The target is a cation-translocating P-type ATPase from Actinomycetota, and the sequence used here may represent just one domain of it.

Target sequence: MPATETVRLDVEGMTCASCASRIERVLGKQDGVSEAVINYATGDAKVVFDPDLTGIGSLAEAVDKIGYGIRATEEHPAVPDAEVR

The binder is a nanobody (VHH), which starts as: QVQLVESGGGLVQPGRSLRLSCAASGYRISLYDIAWYRQAPGKQRELVASISDRGRTDYADSVKGRFTISRDNGKNTVYLQMNSLKPEDTAVYYCNVFYTDYWGQGTQVTVSS

Co-folded model of the target and the binder:
Amino acid sequence: MPATETVRLDVEGMTCASCASRIERVLGKQDGVSEAVINYATGDAKVVFDPDLTGIGSLAEAVDKIGYGIRATEEHPAVPDAEVR
Amino acid sequence: QVQLVESGGGLVQPGRSLRLSCAASGYRISLYDIAWYRQAPGKQRELVASISDRGRTDYADSVKGRFTISRDNGKNTVYLQMNSLKPEDTAVYYCNVFYTDYWGQGTQVTVSS
């Protein structure tokens, strides 16, 4: 199995495209993250990470520290794709 | 479906201990920050203890030295060991995955002589 997993997070509080770029930089700097892509139009974040090095809690904390929010709902539960299907 | 189930509450005398359990299903709790909250009647829900996905723990000042949060990833369960219980610890205790609306139903803890 690959050493990485993918999670989708709903990011709240973005008001401009530069917000998305800042969040991508912060997430990409987290230990164990290999990819972080924000869709500014939808607020969706796709994060590829090594679950042995980091977790969804750490990702959410990083986003929170810079003033944005993470939302998990029934439709977007913030669960890695491997666990959803 | 994500579910959290608290257990282990009860009526105990001051100075005694209880251990609460929060069993999760539908996801791996090792990836998340998990917290215990409590709410006494007529009061706001307050954070009691948390454990990060990397194992860092934090406690409210009112419980430091008496309560210990821990996680057993093999059982997908978070525990709250409550020692030296006081009447002011009386509340419904809830576990929650940080940054989510995933809450359990709560378990009542009553500390009374």
């Amino acid at each position: 199995m690959p050493a990485t997993e993918t999670v989708r997070l709903d990011v709240e509080g973005m008001t401009c495209a530069s917000c998305a770029s800042r969040i991508e930089r912060v997430l990409g700097k987290q230990d164990g993250v290999s990819e972080a892509v924000i869709n500014y139009a939808t607020g969706d974040a796709k994060v590829v990470f090594d679950p042995d090095l980091t977790g969804i809690g750490s990702l959410a904390e990083a986003v929170d520290k810079i003033g944005y929010g993470i939302r998990a709902t029934e439709e977007h539960p913030a669960v890695p794709d491997a666990e959803v299907r | 479906q994500v579910q959290l189930v608290e257990s282990g509450g009860g009526l105990v005398q001051p100075g005694r201990s209880l251990r609460l359990s929060c069993a999760a299903s539908g996801y791996r709790i090792s990836l998340y920050d998990i917290a215990w909250y409590r709410q006494a009647p007529g009061k706001q829900r307050e954070l009691v203890a948390s454990i990060s996905d990397r194992g860092r723990t934090d406690y409210a000042d009112s419980v430091k030295g008496r309560f210990t949060i821990s996680r057993d990833n093999g059982k997908n369960t978070v525990y709250l060991q409550m020692n030296s219980l006081k009447p002011e610890d009386t509340a419904v205790y809830y576990c929650n995955v940080f940054y989510t609306d995933y809450w359990g139903q709560g378990t009542q803890v009553t500390v009374s002589s």

The site centres on the target's helix from Ile56 to Asp64, the loop leading into it and the neighbouring strands. Numbering runs sequentially along each chain, with no antibody scheme, and every swap is in the binder. All structures here are modelled, so read every effect on binding as a prediction rather than a measurement.

## Round 1: Position 33

Q: What does swapping Asp33 to Asn in CDR1 do?

A: Predicted affinity holds about level, so the starting sequence remains the working design. Both residues rest against target Gly57. Asn removes a negative charge close to target Glu61, but relieving that repulsion is apparently not enough alone.

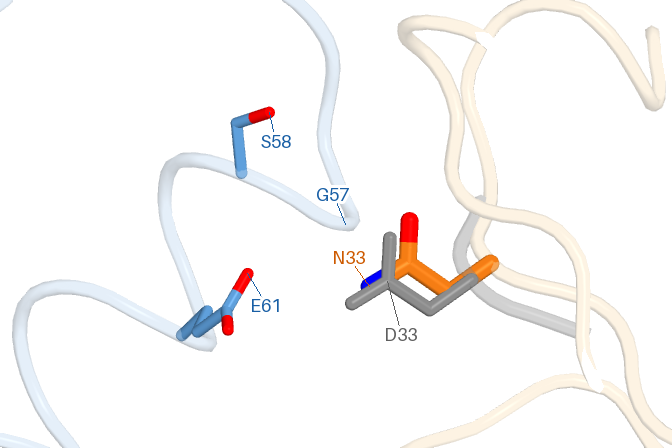
Asp33 to Asn, with the old side chain gray, the new one orange, and target Gly57, Ser58 and Glu61 blue. Each close-up shows one of several predicted models, with close polar atoms joined by dashes; some don't hold up in repeat predictions, and the text doesn't count them.

## Round 2: Position 29

Q: How does Ile29 to Val in CDR1 fare?

A: Computed binding goes up, and Val29 joins the working design. Val is one carbon smaller, but neither residue keeps steady contact with the target, so the contacts do not explain the gain.

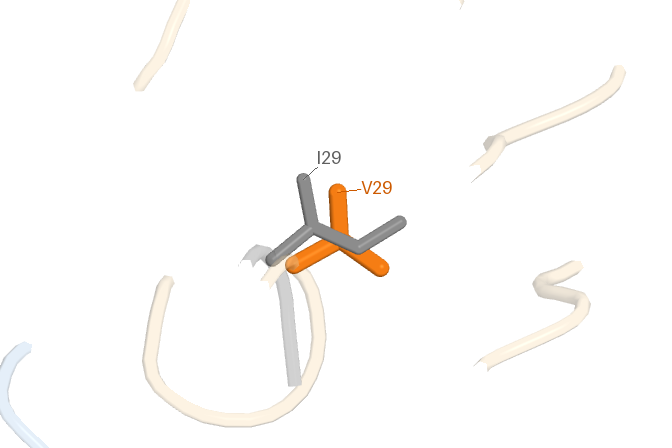
Ile29 to Val, with no target residue close enough to draw.

## Round 3: Position 31

Q: What follows from Leu31 to Phe in CDR1?

A: A large predicted loss, so Leu stays. Leu31 lies against target Pro51 and Pro80, and its backbone hydrogen-bonds to that of target Ile56 and Gly57. The variant cannot be placed reliably, perhaps because a rigid ring crowds this close backbone pairing.

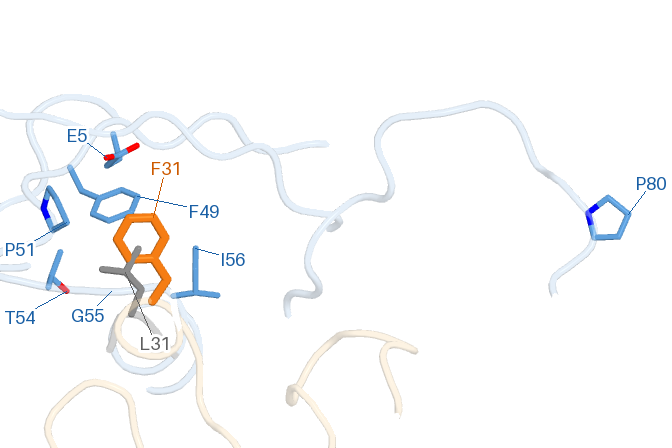
Leu31 to Phe near target Phe49, Pro51, Ile56 and Pro80.

## Round 4: Position 28

Q: What is the effect of Arg28 to Trp in CDR1?

A: Predicted affinity falls sharply, and the swap is dropped. Arg28 forms a salt bridge with target Glu5, which neutral Trp cannot replace. Lost charge or added bulk could be responsible, though the variant has no dependable bound model to check.

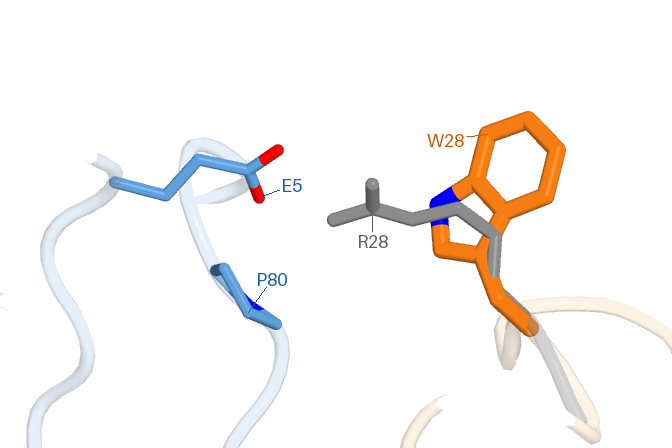
Arg28 to Trp, laid onto the earlier design's pose, with target Glu5 and Pro80.

## Round 5: Positions 33 and 56

Q: What happens when Asp33 to Tyr in CDR1 accompanies Arg56 to Thr in CDR2?

A: Computed binding goes down, and neither is kept. Tyr33 retains contact with target Gly57, reaches Ser58 and hydrogen-bonds to Glu61. However, Thr56 gives up the salt bridge from Arg56 to target Glu61, and binder Asp53 no longer packs against target Gly57. These losses may outweigh the new contacts, but the swaps are not tested separately.

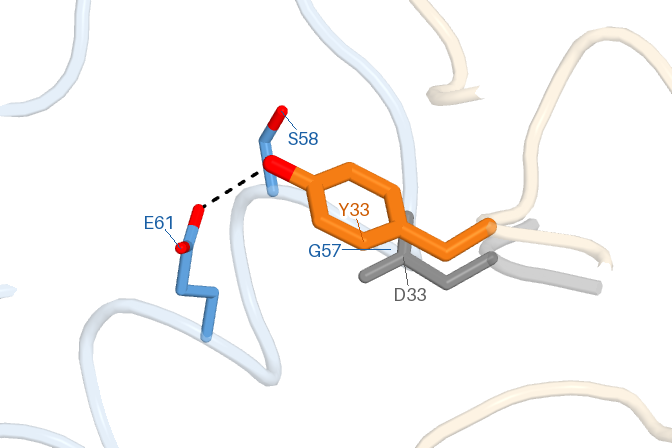
Asp33 to Tyr beside target Gly57, Ser58 and Glu61.

## Round 6: Positions 33 and 100

Q: How about Asp33 to His in CDR1 with Thr100 to Phe in CDR3?

A: The pair is expected to enhance affinity, and both enter the working design. His33 replaces the like-charge pairing with a hydrogen bond to target Glu61, bonds to the backbone of target Gly57 and packs along the helix. Where Thr100 touches only target Ala72, Phe100 nestles among target Leu9, Ile56, Ala60, Ile70, Arg71, Ala72 and Ala78, a largely nonpolar surface suited to a phenyl ring.

Elsewhere, binder Arg28 gains a salt bridge to target Glu83, binder Arg54 bonds to the backbone of target Thr54, and binder Tyr102 meets target Ala72. Neither swap can be credited alone.

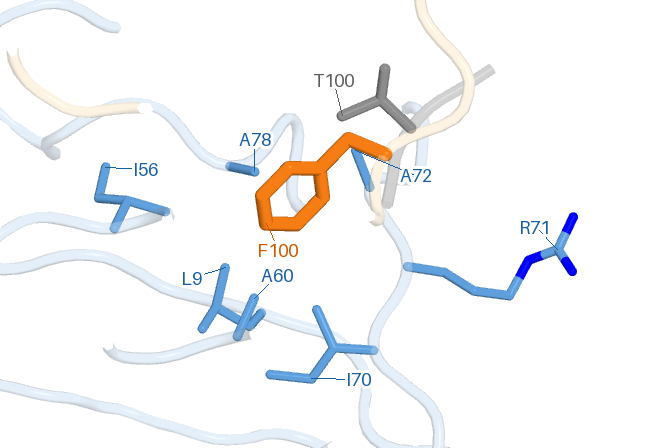
Thr100 to Phe among target Leu9, Ile56, Ala60, Ile70 and Ala72.

## Round 7: Position 100

Q: What does Phe100 to Tyr in CDR3 change?

A: Computed binding is about the same, so Phe stays. Of the target residues around Phe100, Tyr keeps only Ala72, possibly because its hydroxyl resists burial. Binder Arg54 also loses loop contacts. New interactions may compensate, including binder Tyr99 against target Ile70 and a salt bridge from binder Asp101 to target Arg71.

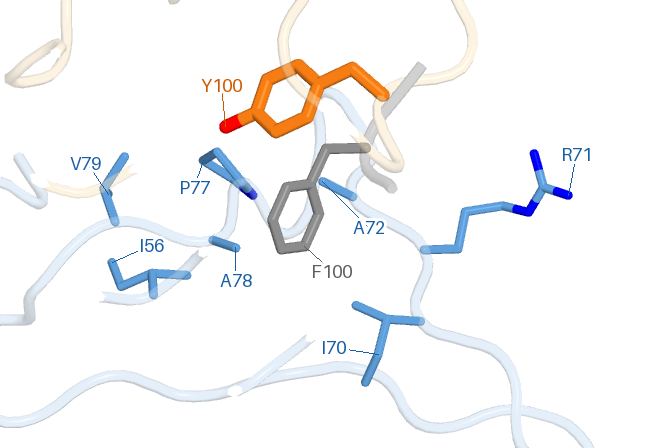
Phe100 to Tyr near target Ile56, Ile70, Arg71 and Ala72.

## Round 8: Positions 31 and 100

Q: What comes of Leu31 to Ile in CDR1 plus Phe100 to Leu in CDR3?

A: Predicted affinity falls steeply, and both are discarded. Ile31 preserves the backbone hydrogen bonds but loses touch with target Pro80, while Leu100 reaches only target Arg71. The salt bridge from binder Arg28 to target Glu83 also goes. Losing the ring's broad packing is a plausible cause, although this round alone cannot separate the swaps.

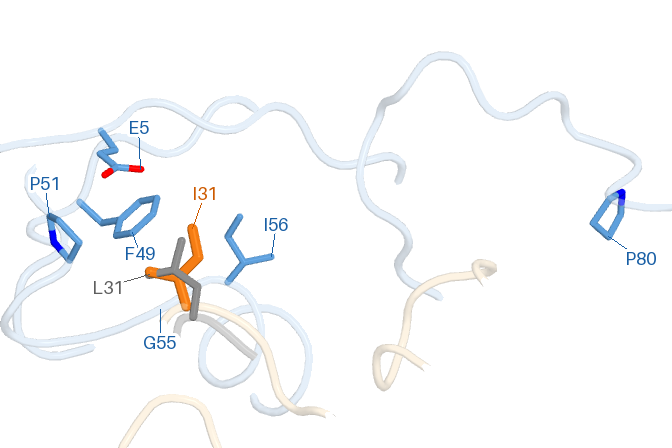
Leu31 to Ile near target Phe49, Pro51, Ile56 and Pro80.

## Round 9: Positions 31 and 53

Q: How do Leu31 to Met in CDR1 and Asp53 to Glu in CDR2 fare together?

A: They bring a large predicted loss and are not kept. Asp53 hydrogen-bonds to the backbone of target Gly55, Gly57 and Ser58, and to that serine's side chain. A short carboxylate suits the exposed amides at the start of a helix. Glu may overreach, or flexible Met may unsettle the adjacent backbone bonds of Leu31, but no trustworthy pose emerges to distinguish these ideas.

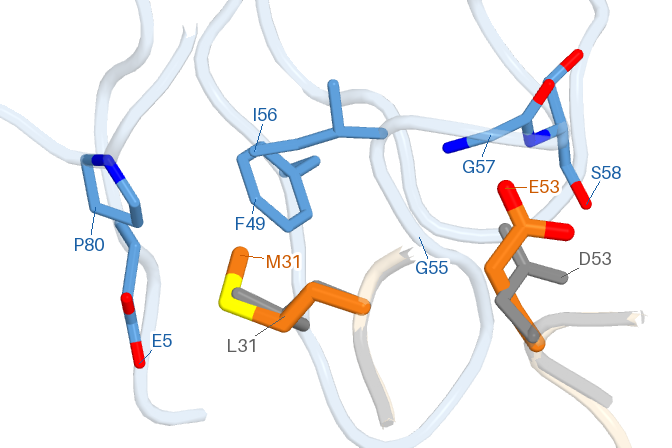
Asp53 to Glu and Leu31 to Met, laid onto the earlier design's pose, with target Gly55, Ile56, Gly57 and Ser58.

## Round 10: Positions 26 and 33

Q: What results from Gly26 to Phe with His33 to Ser, both in CDR1?

A: This pair is expected to reduce affinity, so the working design stands. Gly26 only grazes target Val79, and Phe26 finds no lasting partner. Ser33 merely brushes target Gly57, losing the histidine's hydrogen bonds and packing. Ser may be too short to reach target Glu61, though replacing a flexible glycine could also matter.

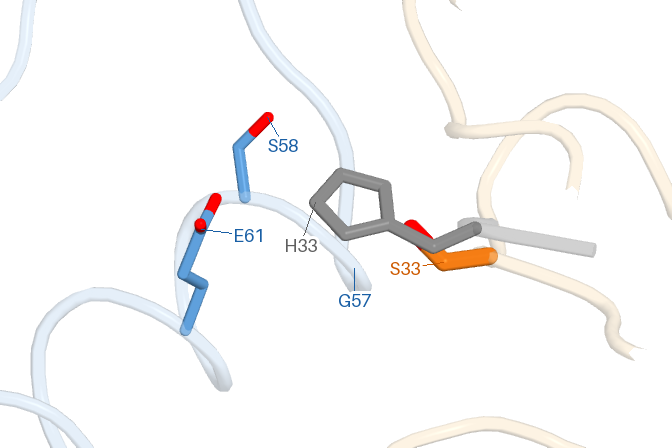
His33 to Ser beside target Gly57, Ser58 and Glu61.

## Round 11: Position 31

Q: What does Leu31 to Ile do by itself?

A: Predicted affinity is essentially unchanged, and Leu is retained. Ile keeps the backbone bonds and the packing against target Ile56 and Pro80, although binder Asp53 and Arg54 lose some contact. This suggests that the loss in round 8 comes from Phe100 to Leu, alone or in combination with Ile31.

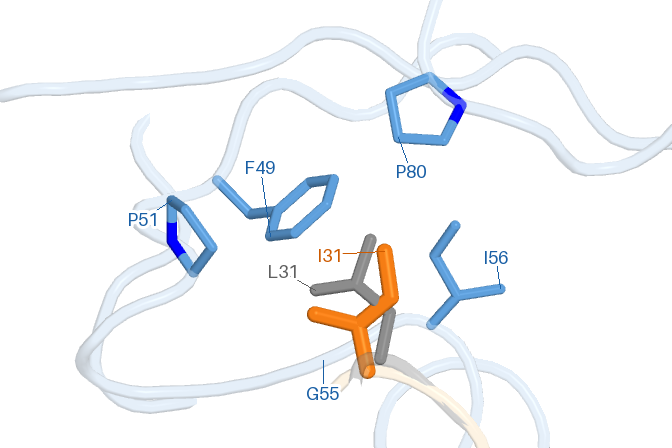
Leu31 to Ile with target Pro51, Gly55, Ile56 and Pro80.

## Round 12: Position 32

Q: Where does Tyr32 to Pro in CDR1 lead?

A: Computed binding goes far down, so Tyr stays. Tyr32 leans on target Ile56 and hydrogen-bonds to the backbone of target Ala78, whereas the variant's placement is uncertain. Pro removes the aromatic ring and constrains the backbone, which could distort the loop beside binder Leu31.

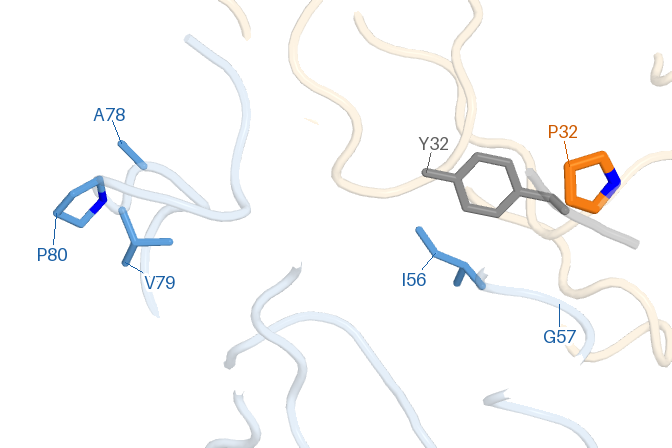
Tyr32 to Pro near target Ile56, Gly57 and Ala78.

## Round 13: Position 27

Q: How does the design respond to Tyr27 to Phe in CDR1?

A: Predicted affinity rises, and Phe27 is carried forward. Tyr27 only skims target Val79 and Glu83, and Phe, lacking the hydroxyl, makes no persistent contact. The contacts leave this gain unexplained.

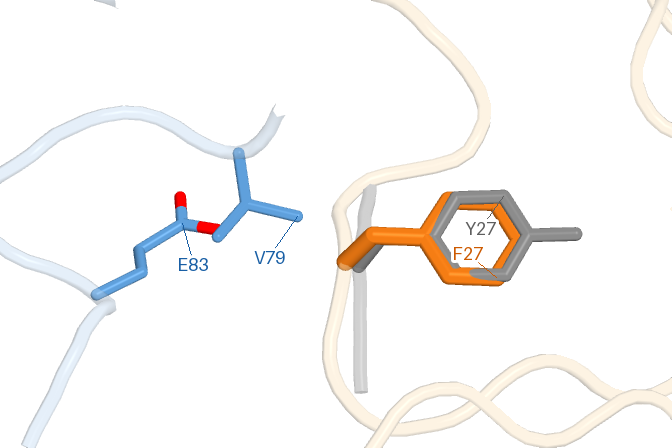
Tyr27 to Phe with target Val79 and Glu83.

## Round 14: Position 54

Q: What does the charge reversal Arg54 to Glu in CDR2 do?

A: Computed binding hardly moves, and Arg remains. Arg54 hydrogen-bonds to the backbone of target Pro51, Asp52 and Thr54 and lies along target Leu53 and Thr54. Glu54 only glances off target Ser58, and binder Leu31 and Asp53 lose some contact too. The arginine's bonds may be worth little because water can satisfy the same loop.

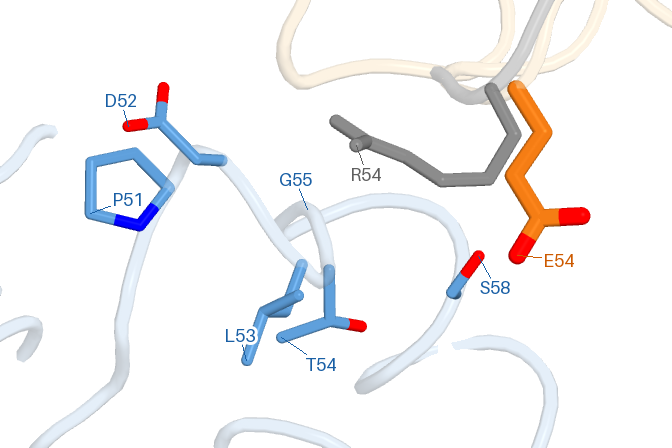
Arg54 to Glu beside target Pro51, Asp52, Leu53, Thr54 and Ser58.

## Round 15: Positions 28 and 31

Q: What happens with Arg28 to Ile and Leu31 to His, both in CDR1?

A: They are expected to reduce affinity greatly, and neither is adopted. No convincing bound arrangement emerges. Ile cannot form the salt bridge with target Glu5, and His puts a polar ring where Leu meets target Ile56. Either could contribute, as rounds 3 and 4 suggest.

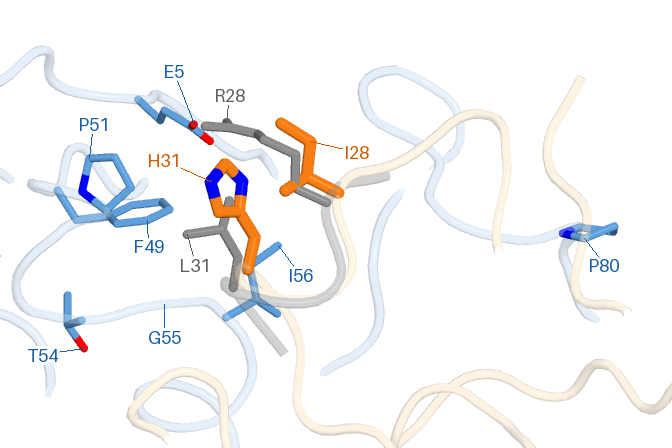
Leu31 to His and Arg28 to Ile near target Glu5, Pro51 and Ile56.

## Round 16: Positions 33 and 54

Q: What is the outcome of His33 to Ser in CDR1 with Arg54 to Trp in CDR2?

A: A large predicted loss leaves the working design as it is. The variant cannot be positioned with confidence. Ser probably forfeits the bonds from His33 to target Gly57 and Glu61, as in round 10. Since Glu is tolerated at binder position 54, any added cost there more likely reflects the bulk of Trp than the lost loop bonds.

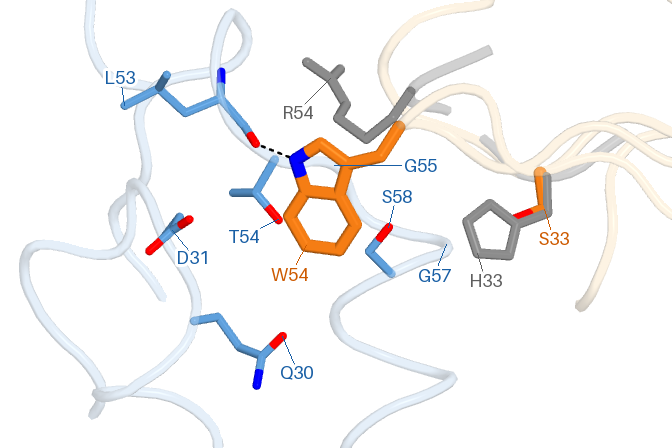
Arg54 to Trp and His33 to Ser near target Leu53, Thr54, Gly57 and Ser58.

## The resulting design

The best design overall comes from round 13 and combines Tyr27 to Phe, Ile29 to Val, Asp33 to His and Thr100 to Phe. Its predicted binding is far better than that of the start, with moderate confidence in the modelled interface.

Final sequence: QVQLVESGGGLVQPGRSLRLSCAASGFRVSLYHIAWYRQAPGKQRELVASISDRGRTDYADSVKGRFTISRDNGKNTVYLQMNSLKPEDTAVYYCNVFYFDYWGQGTQVTVSS

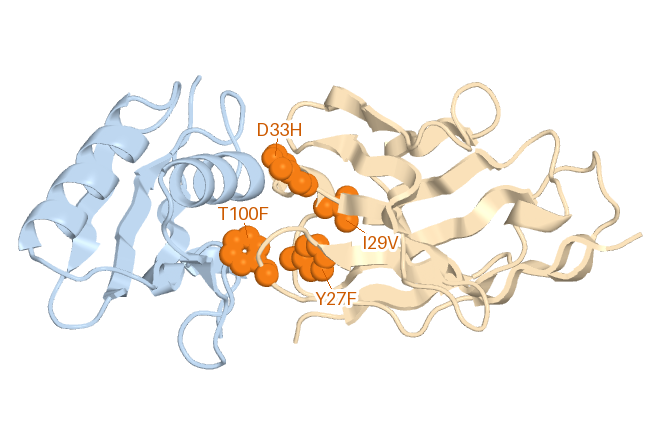
The whole final complex, with the target pale blue, the binder pale orange and the side chains that differ from the start as orange spheres.

## What this target wants

The predictions favor a binder that grips the start of the target's helix through the backbone of position 31, a short carboxylate at Asp53, and His33, which also reaches target Glu61. Position 31 suits a branched aliphatic side chain, Leu or Ile. Arg28 supplies a positive partner for target Glu5.

They also favor aromatic packing, with binder Tyr32 against target Ile56, binder Tyr99 along the helix, and binder Phe100 on the nonpolar surface between helix and strands, where Tyr is a tolerated substitute. Binder Phe27 and Val29 are preferred without steady contacts, and position 54 accepts either Arg or Glu.

The predictions argue against Trp at binder position 28, Phe at 31 and Pro at 32. On the less direct evidence of paired swaps, Leu at 100, Ser at 33, Glu at 53 and Trp at 54 are also best avoided.